# Edits to a nanobody designed against CbiG

The target is cobalamin biosynthesis protein CbiG from Lutibaculum baratangense.

Target sequence: MTPMPEDRLIVAAGFGMRREVGTSELVALFNSALAQSGLERDAISCFATLTDRTALPAFRAAVIHFGAATRIVTRGEMARVKHRIVTHSPEVERLYGVGSVAEAVALIAAGSDSQILLPRIVSPAATCALAAPPA

Starting nanobody, numbered sequentially along the chain: EVQLVESGGGTVQPGGSLRLSCEVSGTGVRIIRYGWDRQAPGKQRELVATINPLGYTKYADSVKGRFAISRDKDKNTVYLEMNNLKPEDTAVYYCDVRFFDLDTGEPFNSWGQGTQVTVSS

Folding the sequences together gives this model.
Amino acid sequence: MTPMPEDRLIVAAGFGMRREVGTSELVALFNSALAQSGLERDAISCFATLTDRTALPAFRAAVIHFGAATRIVTRGEMARVKHRIVTHSPEVERLYGVGSVAEAVALIAAGSDSQILLPRIVSPAATCALAAPPA
Amino acid sequence: EVQLVESGGGTVQPGGSLRLSCEVSGTGVRIIRYGWDRQAPGKQRELVATINPLGYTKYADSVKGRFAISRDKDKNTVYLEMNNLKPEDTAVYYCDVRFFDLDTGEPFNSWGQGTQVTVSS
Repeated sequence: MTPMPEDRLIVAAGFGMRREVGTSELVALFNSALAQSGLERDAISCFATLTDRTALPAFRAAVIHFGAATRIVTRGEMARVKHRIVTHSPEVERLYGVGSVAEAVALIAAGSDSQILLPRIVSPAATCALAAPPA
Repeated sequence: EVQLVESGGGTVQPGGSLRLSCEVSGTGVRIIRYGWDRQAPGKQRELVATINPLGYTKYADSVKGRFAISRDKDKNTVYLEMNNLKPEDTAVYYCDVRFFDLDTGEPFNSWGQGTQVTVSS
């Protein structure tokens, strides 16, 4: 049993995805994020992505595979966290107004004072980042 | 740039205890995780324990139940409490910390010079 609900902190995994992404790629990418950050699956409160990516078969399968809660993030919400993003892709900035979609959606999902815990990591068709409130 | 200052090594008898410390400082970076590695003569360097800023810990099977990693976030210091030490724990122990650059997101590792732990009769 966890101690006092300071563990109500939201640790979020944020995903950017191309439409052709596969389930095994997302599973491997998230497991890599856990390994690089020294976390286990049970530390992650939710998976976050953009509104128009939530219905992708691969994302839905990955959510089921990990038993994850989801947080749907709008493009408008991403603007609120632009200053907290650490990875800056010029192409992503032009398309989405933020330097990294994965980081942006993780930050939104983790709360208003959240910060990057693991910067964007990359696979061929997807990105993942982790965010949490300051400890 | 990042600096790591290790201390606490020494020689003890089997069954003894030691506490290692690593004080971490740096500007323009954020810590992804803290860790302790060790390397015995003629062996590969191995991960002993990690702790992340959220307090999650992991241990090598060979030390589980005997070693405890912890940190003092106010001092940016990580500790390795080593109990019930065995001759096979003899090694140089390294503080190993993974960071990222706050401006670019670029991850990197840094480690200290190591501190010798010797367990002998």

All structures and binding effects described here are computed predictions, not measurements.

## Round 1: G105->I

Binder G105, in CDR3, forms a backbone-to-backbone hydrogen bond with target V86. With isoleucine here, the design ranks far worse than its parent, the best design so far, and is discarded. No reliable bound arrangement emerges. A beta-branched side chain may restrict the loop shape that brings the two backbones together.

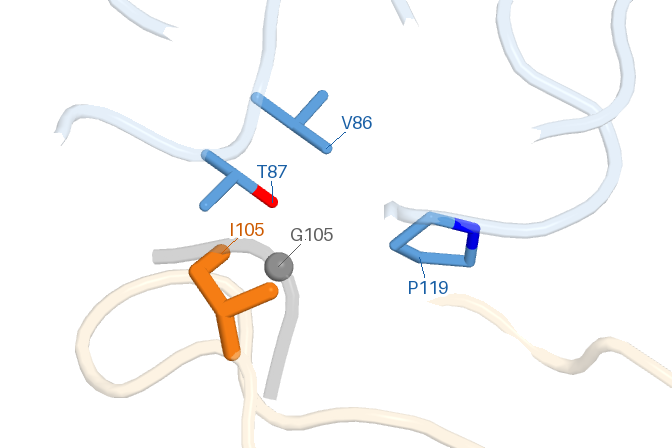
G105->I beside target V86, T87 and P119, with the old side chain in gray, the new one in orange and target residues in blue. These views use one predicted model apiece and draw its polar contacts as dashes; the description keeps to bonds found in a majority of the models.

## Round 2: F99->Y

Binder F99, also in CDR3, has no persistent contact with the target. The edit is predicted to be neutral, and the parent stays. Tyrosine finds no lasting partner either, so its hydroxyl appears to add little in this background.

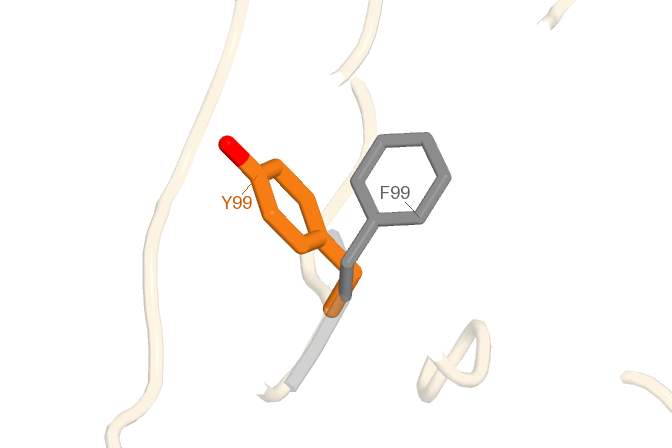
F99->Y, with no target residue near enough to be drawn.

## Round 3: L54->F/L102->I

In the binder, CDR2 residue L54 rests against target V11 and L117, while CDR3 residue L102 grazes target V86. The variant is a much poorer predicted binder and is dropped.

F54 keeps target L117 and exchanges V11 for L9, A132 and A135, and I102 still only brushes V86. Binder K58 gains contact with target L39, but binder N52 loses its hydrogen bond to the target S37 backbone. The larger ring may displace CDR2, although neither edit is tested alone.

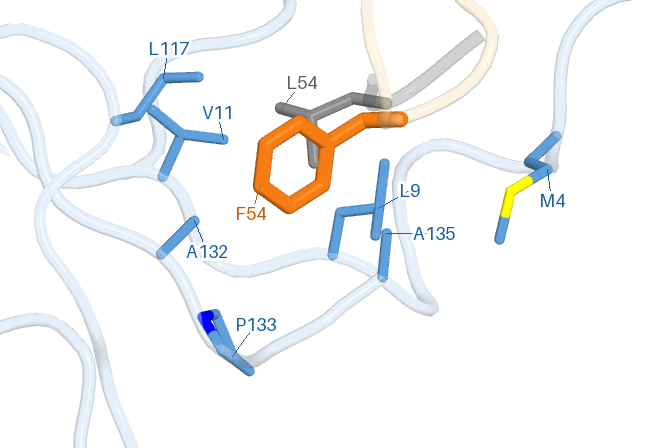
L54->F among target residues including L9, V11, L117, A132 and A135.

## Round 4: F100->W

Binder F100, in CDR3, lies against a nonpolar patch formed by target V86, I116 and P119. By the model, the tryptophan variant is far less likely to bind, so F100 remains. The nanobody cannot be placed with confidence, perhaps because the indole is too bulky for a space that accommodates a phenyl ring.

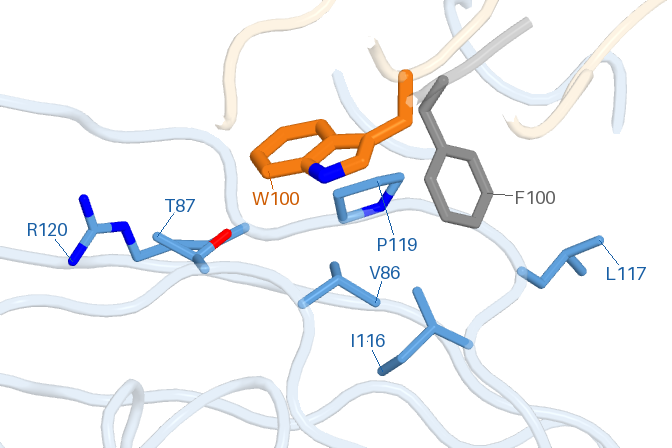
F100->W with target V86, T87, I116, L117, P119 and R120.

## Round 5: L102->R

Binder L102 makes only glancing contact with target V86. Arginine is predicted to be strongly deleterious and is not kept. The modelled complex is too uncertain to assign contacts. Placing a charge beside a nonpolar valine may be costly, but the slight original contact does not explain so large an effect.

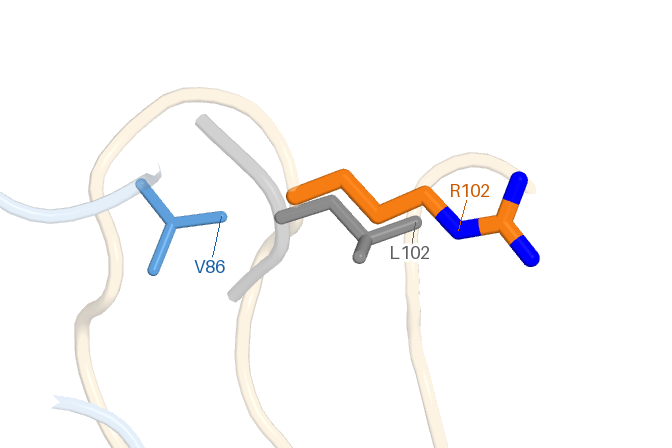
L102->R next to target V86.

## Round 6: F108->L

Binder F108, in CDR3, does not consistently touch the target. The leucine variant ranks about level with the parent, which is retained. L108 also has no regular partner, suggesting that the interface does not depend on this ring.

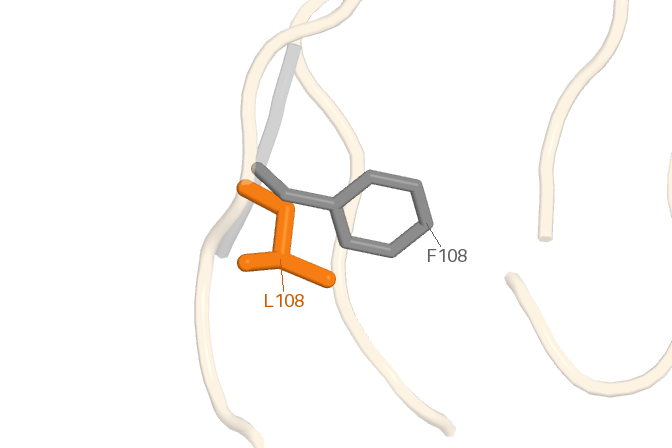
F108->L, with no target residue within drawing distance.

## Round 7: N52->Y/F100->Y

Binder N52, in CDR2, hydrogen-bonds to the backbone of target S37 and G38 and touches L39. Binder F100 covers target V86, I116 and P119. Together the edits rank far worse, and both are rejected.

No dependable binding geometry results. Tyrosine is probably too long to reproduce the asparagine's hydrogen bonds, and a hydroxyl at position 100 may be poorly accommodated on a nonpolar patch. Either edit could be responsible.

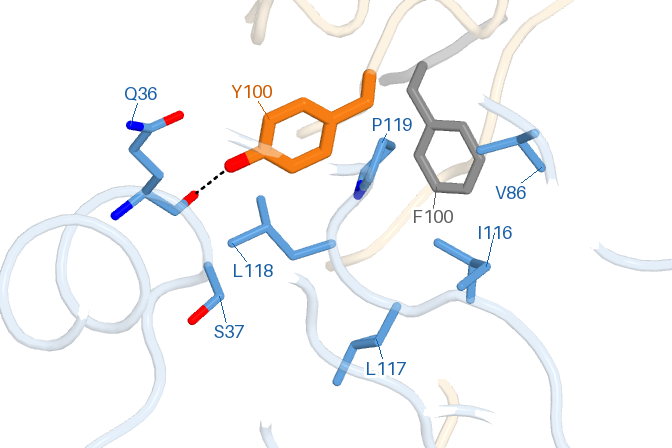
F100->Y amid target residues including V86, I116, L118 and P119.

## Round 8: L54->I/R98->K/F100->L/G105->N

Binder L54 contacts target V11 and L117. In CDR3, R98 skims target Q36, F100 meets target V86, I116 and P119, and G105 bonds to the V86 backbone. The combination is a far poorer predicted binder, and the parent is unchanged. Its placement on the target is uncertain. Reshaping two hydrophobic contacts at once may spoil the fit, but the individual effects cannot be separated.

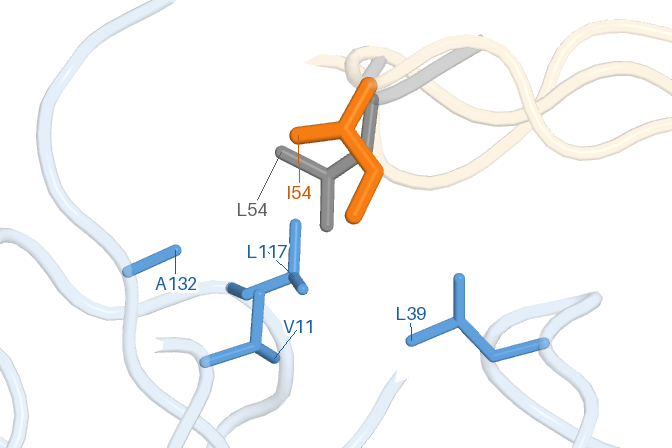
L54->I, with the variant superposed on the parent's pose, near target V11, L39, L117 and A132.

## Round 9: I32->M

Binder I32, in CDR1, sits against target S37 and L118. By the model, the methionine variant is about as likely to bind as the parent, and it is not adopted.

M32 lightly touches target Q36, S37, L117, L118 and P119. Target L39 gains contact with binder L54 but loses its contact with N52 and its hydrogen bond from K58, which also leaves target G38. The flexible side chain seems to spread contact more widely without a net benefit.

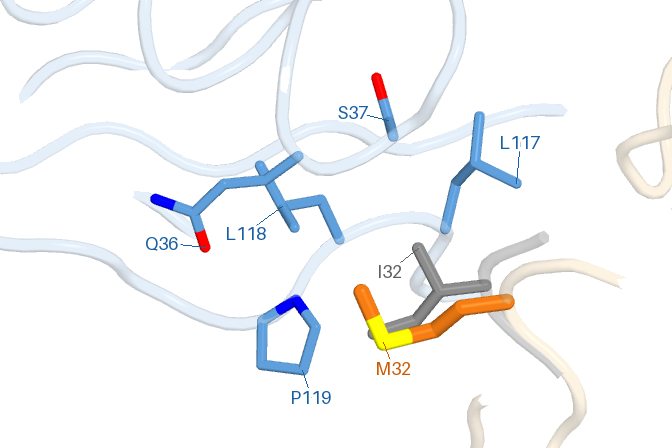
I32->M with target Q36, S37, L117, L118 and P119.

## Round 10: R33->L/P107->H

Binder R33, in CDR1, donates a hydrogen bond to the backbone of target A35, whereas P107, in CDR3, has no stable target contact. The pair ranks better and becomes the parent.

L33 lies against target S37 and G38. H107 hydrogen-bonds to the backbone of target P119 and R120 and packs against P119 and I121. Elsewhere, binder I32 moves from target S37 to P119, binder R98 settles onto target Q36, and binder K58 replaces N52 against target L39. Binder R30 loses target Q115. The new attachment through histidine is a plausible source of the gain, but neither edit is isolated.

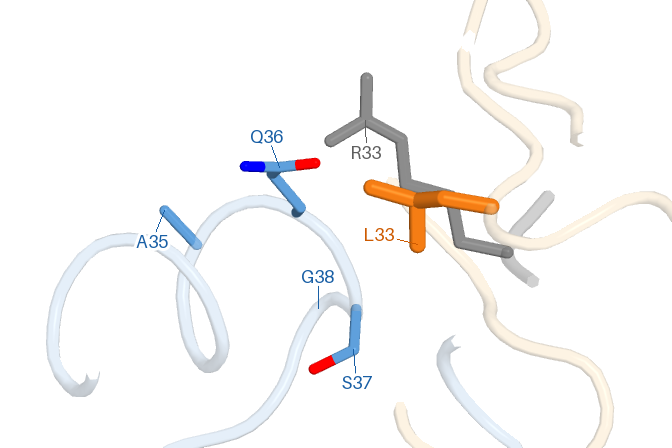
R33->L beside target A35, Q36, S37 and G38.

## Round 11: Y56->E

Binder Y56, in CDR2, leans on target L39 and A43. Glutamate is predicted to be highly deleterious, so tyrosine stays. The variant has no well-defined bound position. A likely reason is that the edit removes a broad packing surface and puts a carboxylate against nonpolar side chains.

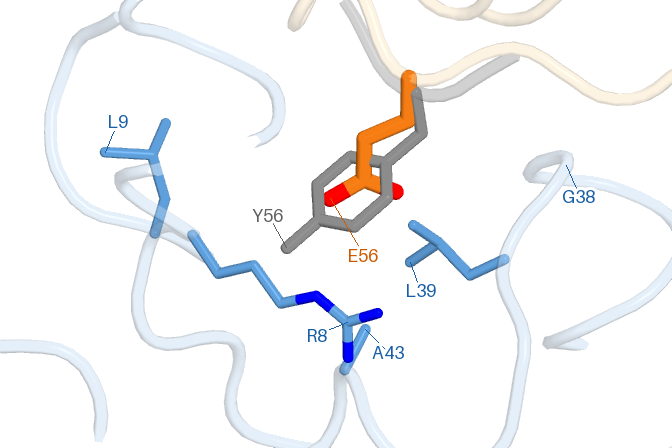
Y56->E, with the variant overlaid on the parent's pose, near target R8, L9, G38, L39 and A43.

## Round 12: L33->H

Binder L33 contacts target S37 and G38. Histidine makes a much poorer predicted binder and is set aside. H33 retains only S37, binder K58 loses both its hydrogen bond and its packing with target L39, and binder L102 loses target V86. The rigid, polar ring may fit less well at the end of this target helix, disturbing contacts in the other loops.

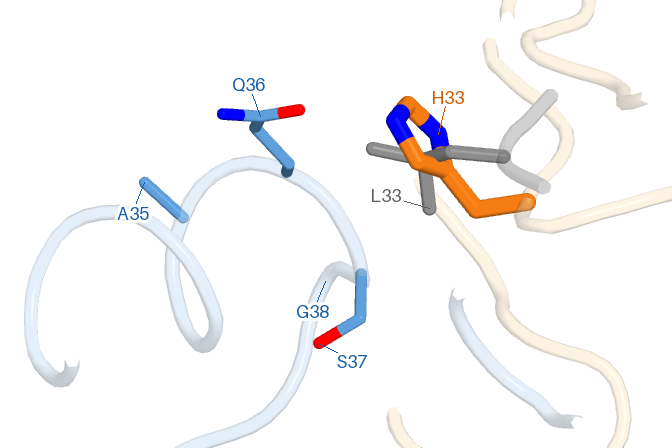
L33->H beside target A35, Q36, S37 and G38.

## Round 13: F99->Y

Binder F99 still lacks a persistent target contact in the parent carrying L33 and H107. Here the edit is predicted to be beneficial, and it is carried forward.

Y99 makes no steady contact either, but the nanobody shifts on the target. Binder R30, I32 and F100 gain target Q115, S37 and I116, respectively, while binder I32, L54 and K58 lose target P119, A132 and L39. The effect is presumably indirect, perhaps through CDR3 shape. Comparison with round 2 suggests that an edit's value depends on the surrounding sequence.

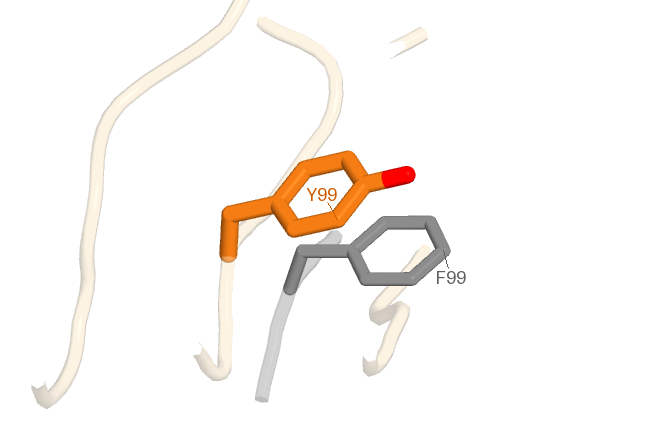
F99->Y, with no target residue close enough to appear.

## Round 14: R30->L/R98->S

Binder R30, in CDR1, touches target Q115 and hydrogen-bonds to the I116 backbone. Binder R98 now both packs against and hydrogen-bonds to target Q36. Replacing the two arginines ranks far worse, and the parent stands.

L30 reaches target P119, but S98 has no lasting partner and the nanobody repositions. Binder P53, L54 and L102 gain contacts, while I32, L33 and F100 lose target S37, G38 and V86, respectively. Serine is probably too short to reach Q36, though this pair alone cannot assign the loss.

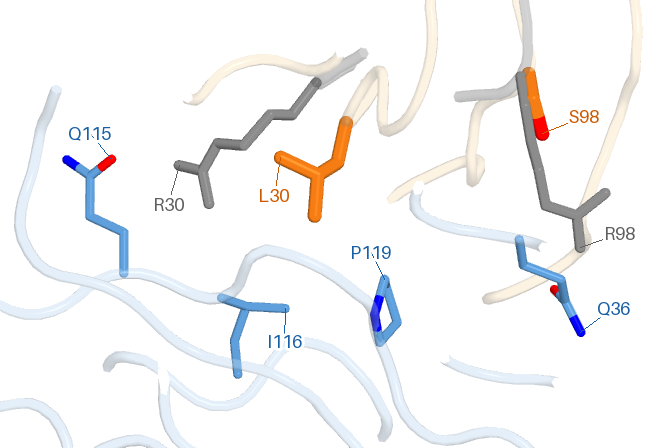
R30->L/R98->S with target Q36, Q115, I116 and P119.

## Round 15: R30->L/I32->Y/L102->Y/G105->Q

In CDR1, R30 engages target Q115 and I116, and I32 meets target S37 and L118. In CDR3, L102 grazes target V86 and G105 bonds to its backbone. By the model, this variant is more likely to bind, and all four edits enter the parent.

L30 contacts target P119, and Y32 spans target Q36, L118 and P119. Y102 rests on target V86, while Q105 lies along target T87 and H88 and hydrogen-bonds to the H88 backbone. Binder L54 trades target L9 for A132, F100 trades target I116 for T87, K58 regains target L39, and L33 loses target G38.

Broader aromatic packing and the new hydrogen bond may outweigh the lost bonds, although no edit can be credited alone. Glycine is evidently not essential at position 105 in this background. Because L30 is tolerated here, R98->S becomes the likelier cause of the round 14 result.

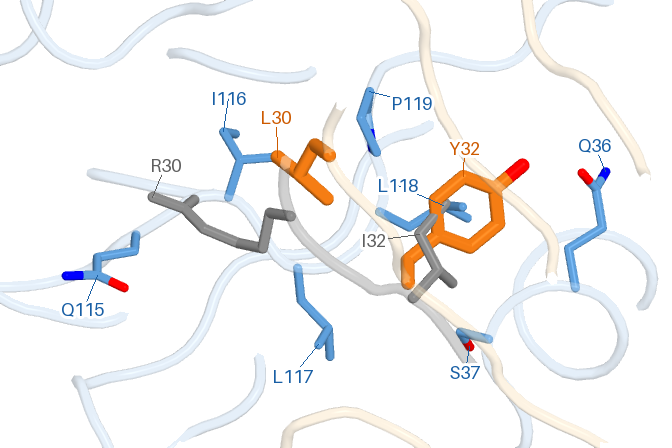
I32->Y/R30->L among target residues including Q36, S37, Q115, I116, L118 and P119.

## Round 16: N52->M/Y56->K/Y102->Q/H107->K

Binder N52 bonds to the target S37 backbone, Y56 covers target L39 and A43, and Y102 contacts target V86. Binder H107 meets target P119 and I121 and bonds to the R120 backbone. The set is predicted to be strongly deleterious and is discarded. No trustworthy complex is obtained, plausibly because three packing rings and a short hydrogen-bonding side chain disappear together.

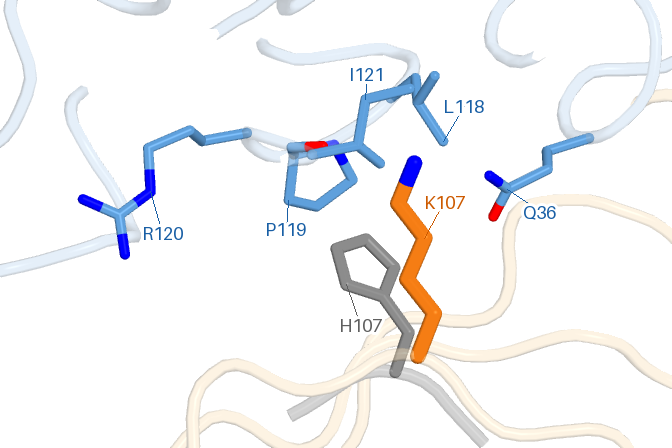
H107->K, with the variant placed on the parent's pose, near target Q36, L118, P119, R120 and I121.

## R30->L/I32->Y/R33->L/F99->Y/L102->Y/G105->Q/P107->H

The best design overall combines the edits of rounds 10, 13 and 15. It ranks far better than the start, and its interface is predicted with confidence.

Final sequence: EVQLVESGGGTVQPGGSLRLSCEVSGTGVLIYLYGWDRQAPGKQRELVATINPLGYTKYADSVKGRFAISRDKDKNTVYLEMNNLKPEDTAVYYCDVRYFDYDTQEHFNSWGQGTQVTVSS

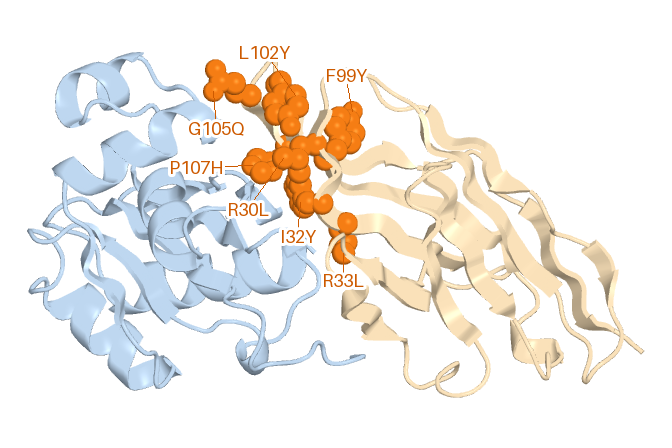
The whole final complex, with the target in pale blue, the binder in pale orange and side chains that differ from the start as orange spheres.

The predictions favor a binder that covers this target's nonpolar patches and hydrogen-bonds to the backbone beside them. In CDR2, that means a short polar N52 at target S37, compact nonpolar P53 and L54 at target L117, and aromatic Y56 over target L39 and A43. Binder K58 supplies a positive charge for a salt bridge with target E40.

Around target P119, the favored binder residues are nonpolar L30, aromatic Y32 and F100, and H107, which also bonds to the target R120 backbone. The target's V86 to H88 loop suits binder F100, Y102 and a hydrogen-bonding Q105, while the long R98 reaches target Q36. Binder Y99 appears to help indirectly.

Single edits argue against histidine at binder position 33, glutamate at 56, tryptophan at 100, arginine at 102 and isoleucine at 105. Replacing N52, L54 or R98 also looks unfavorable, although that evidence comes only from combined edits.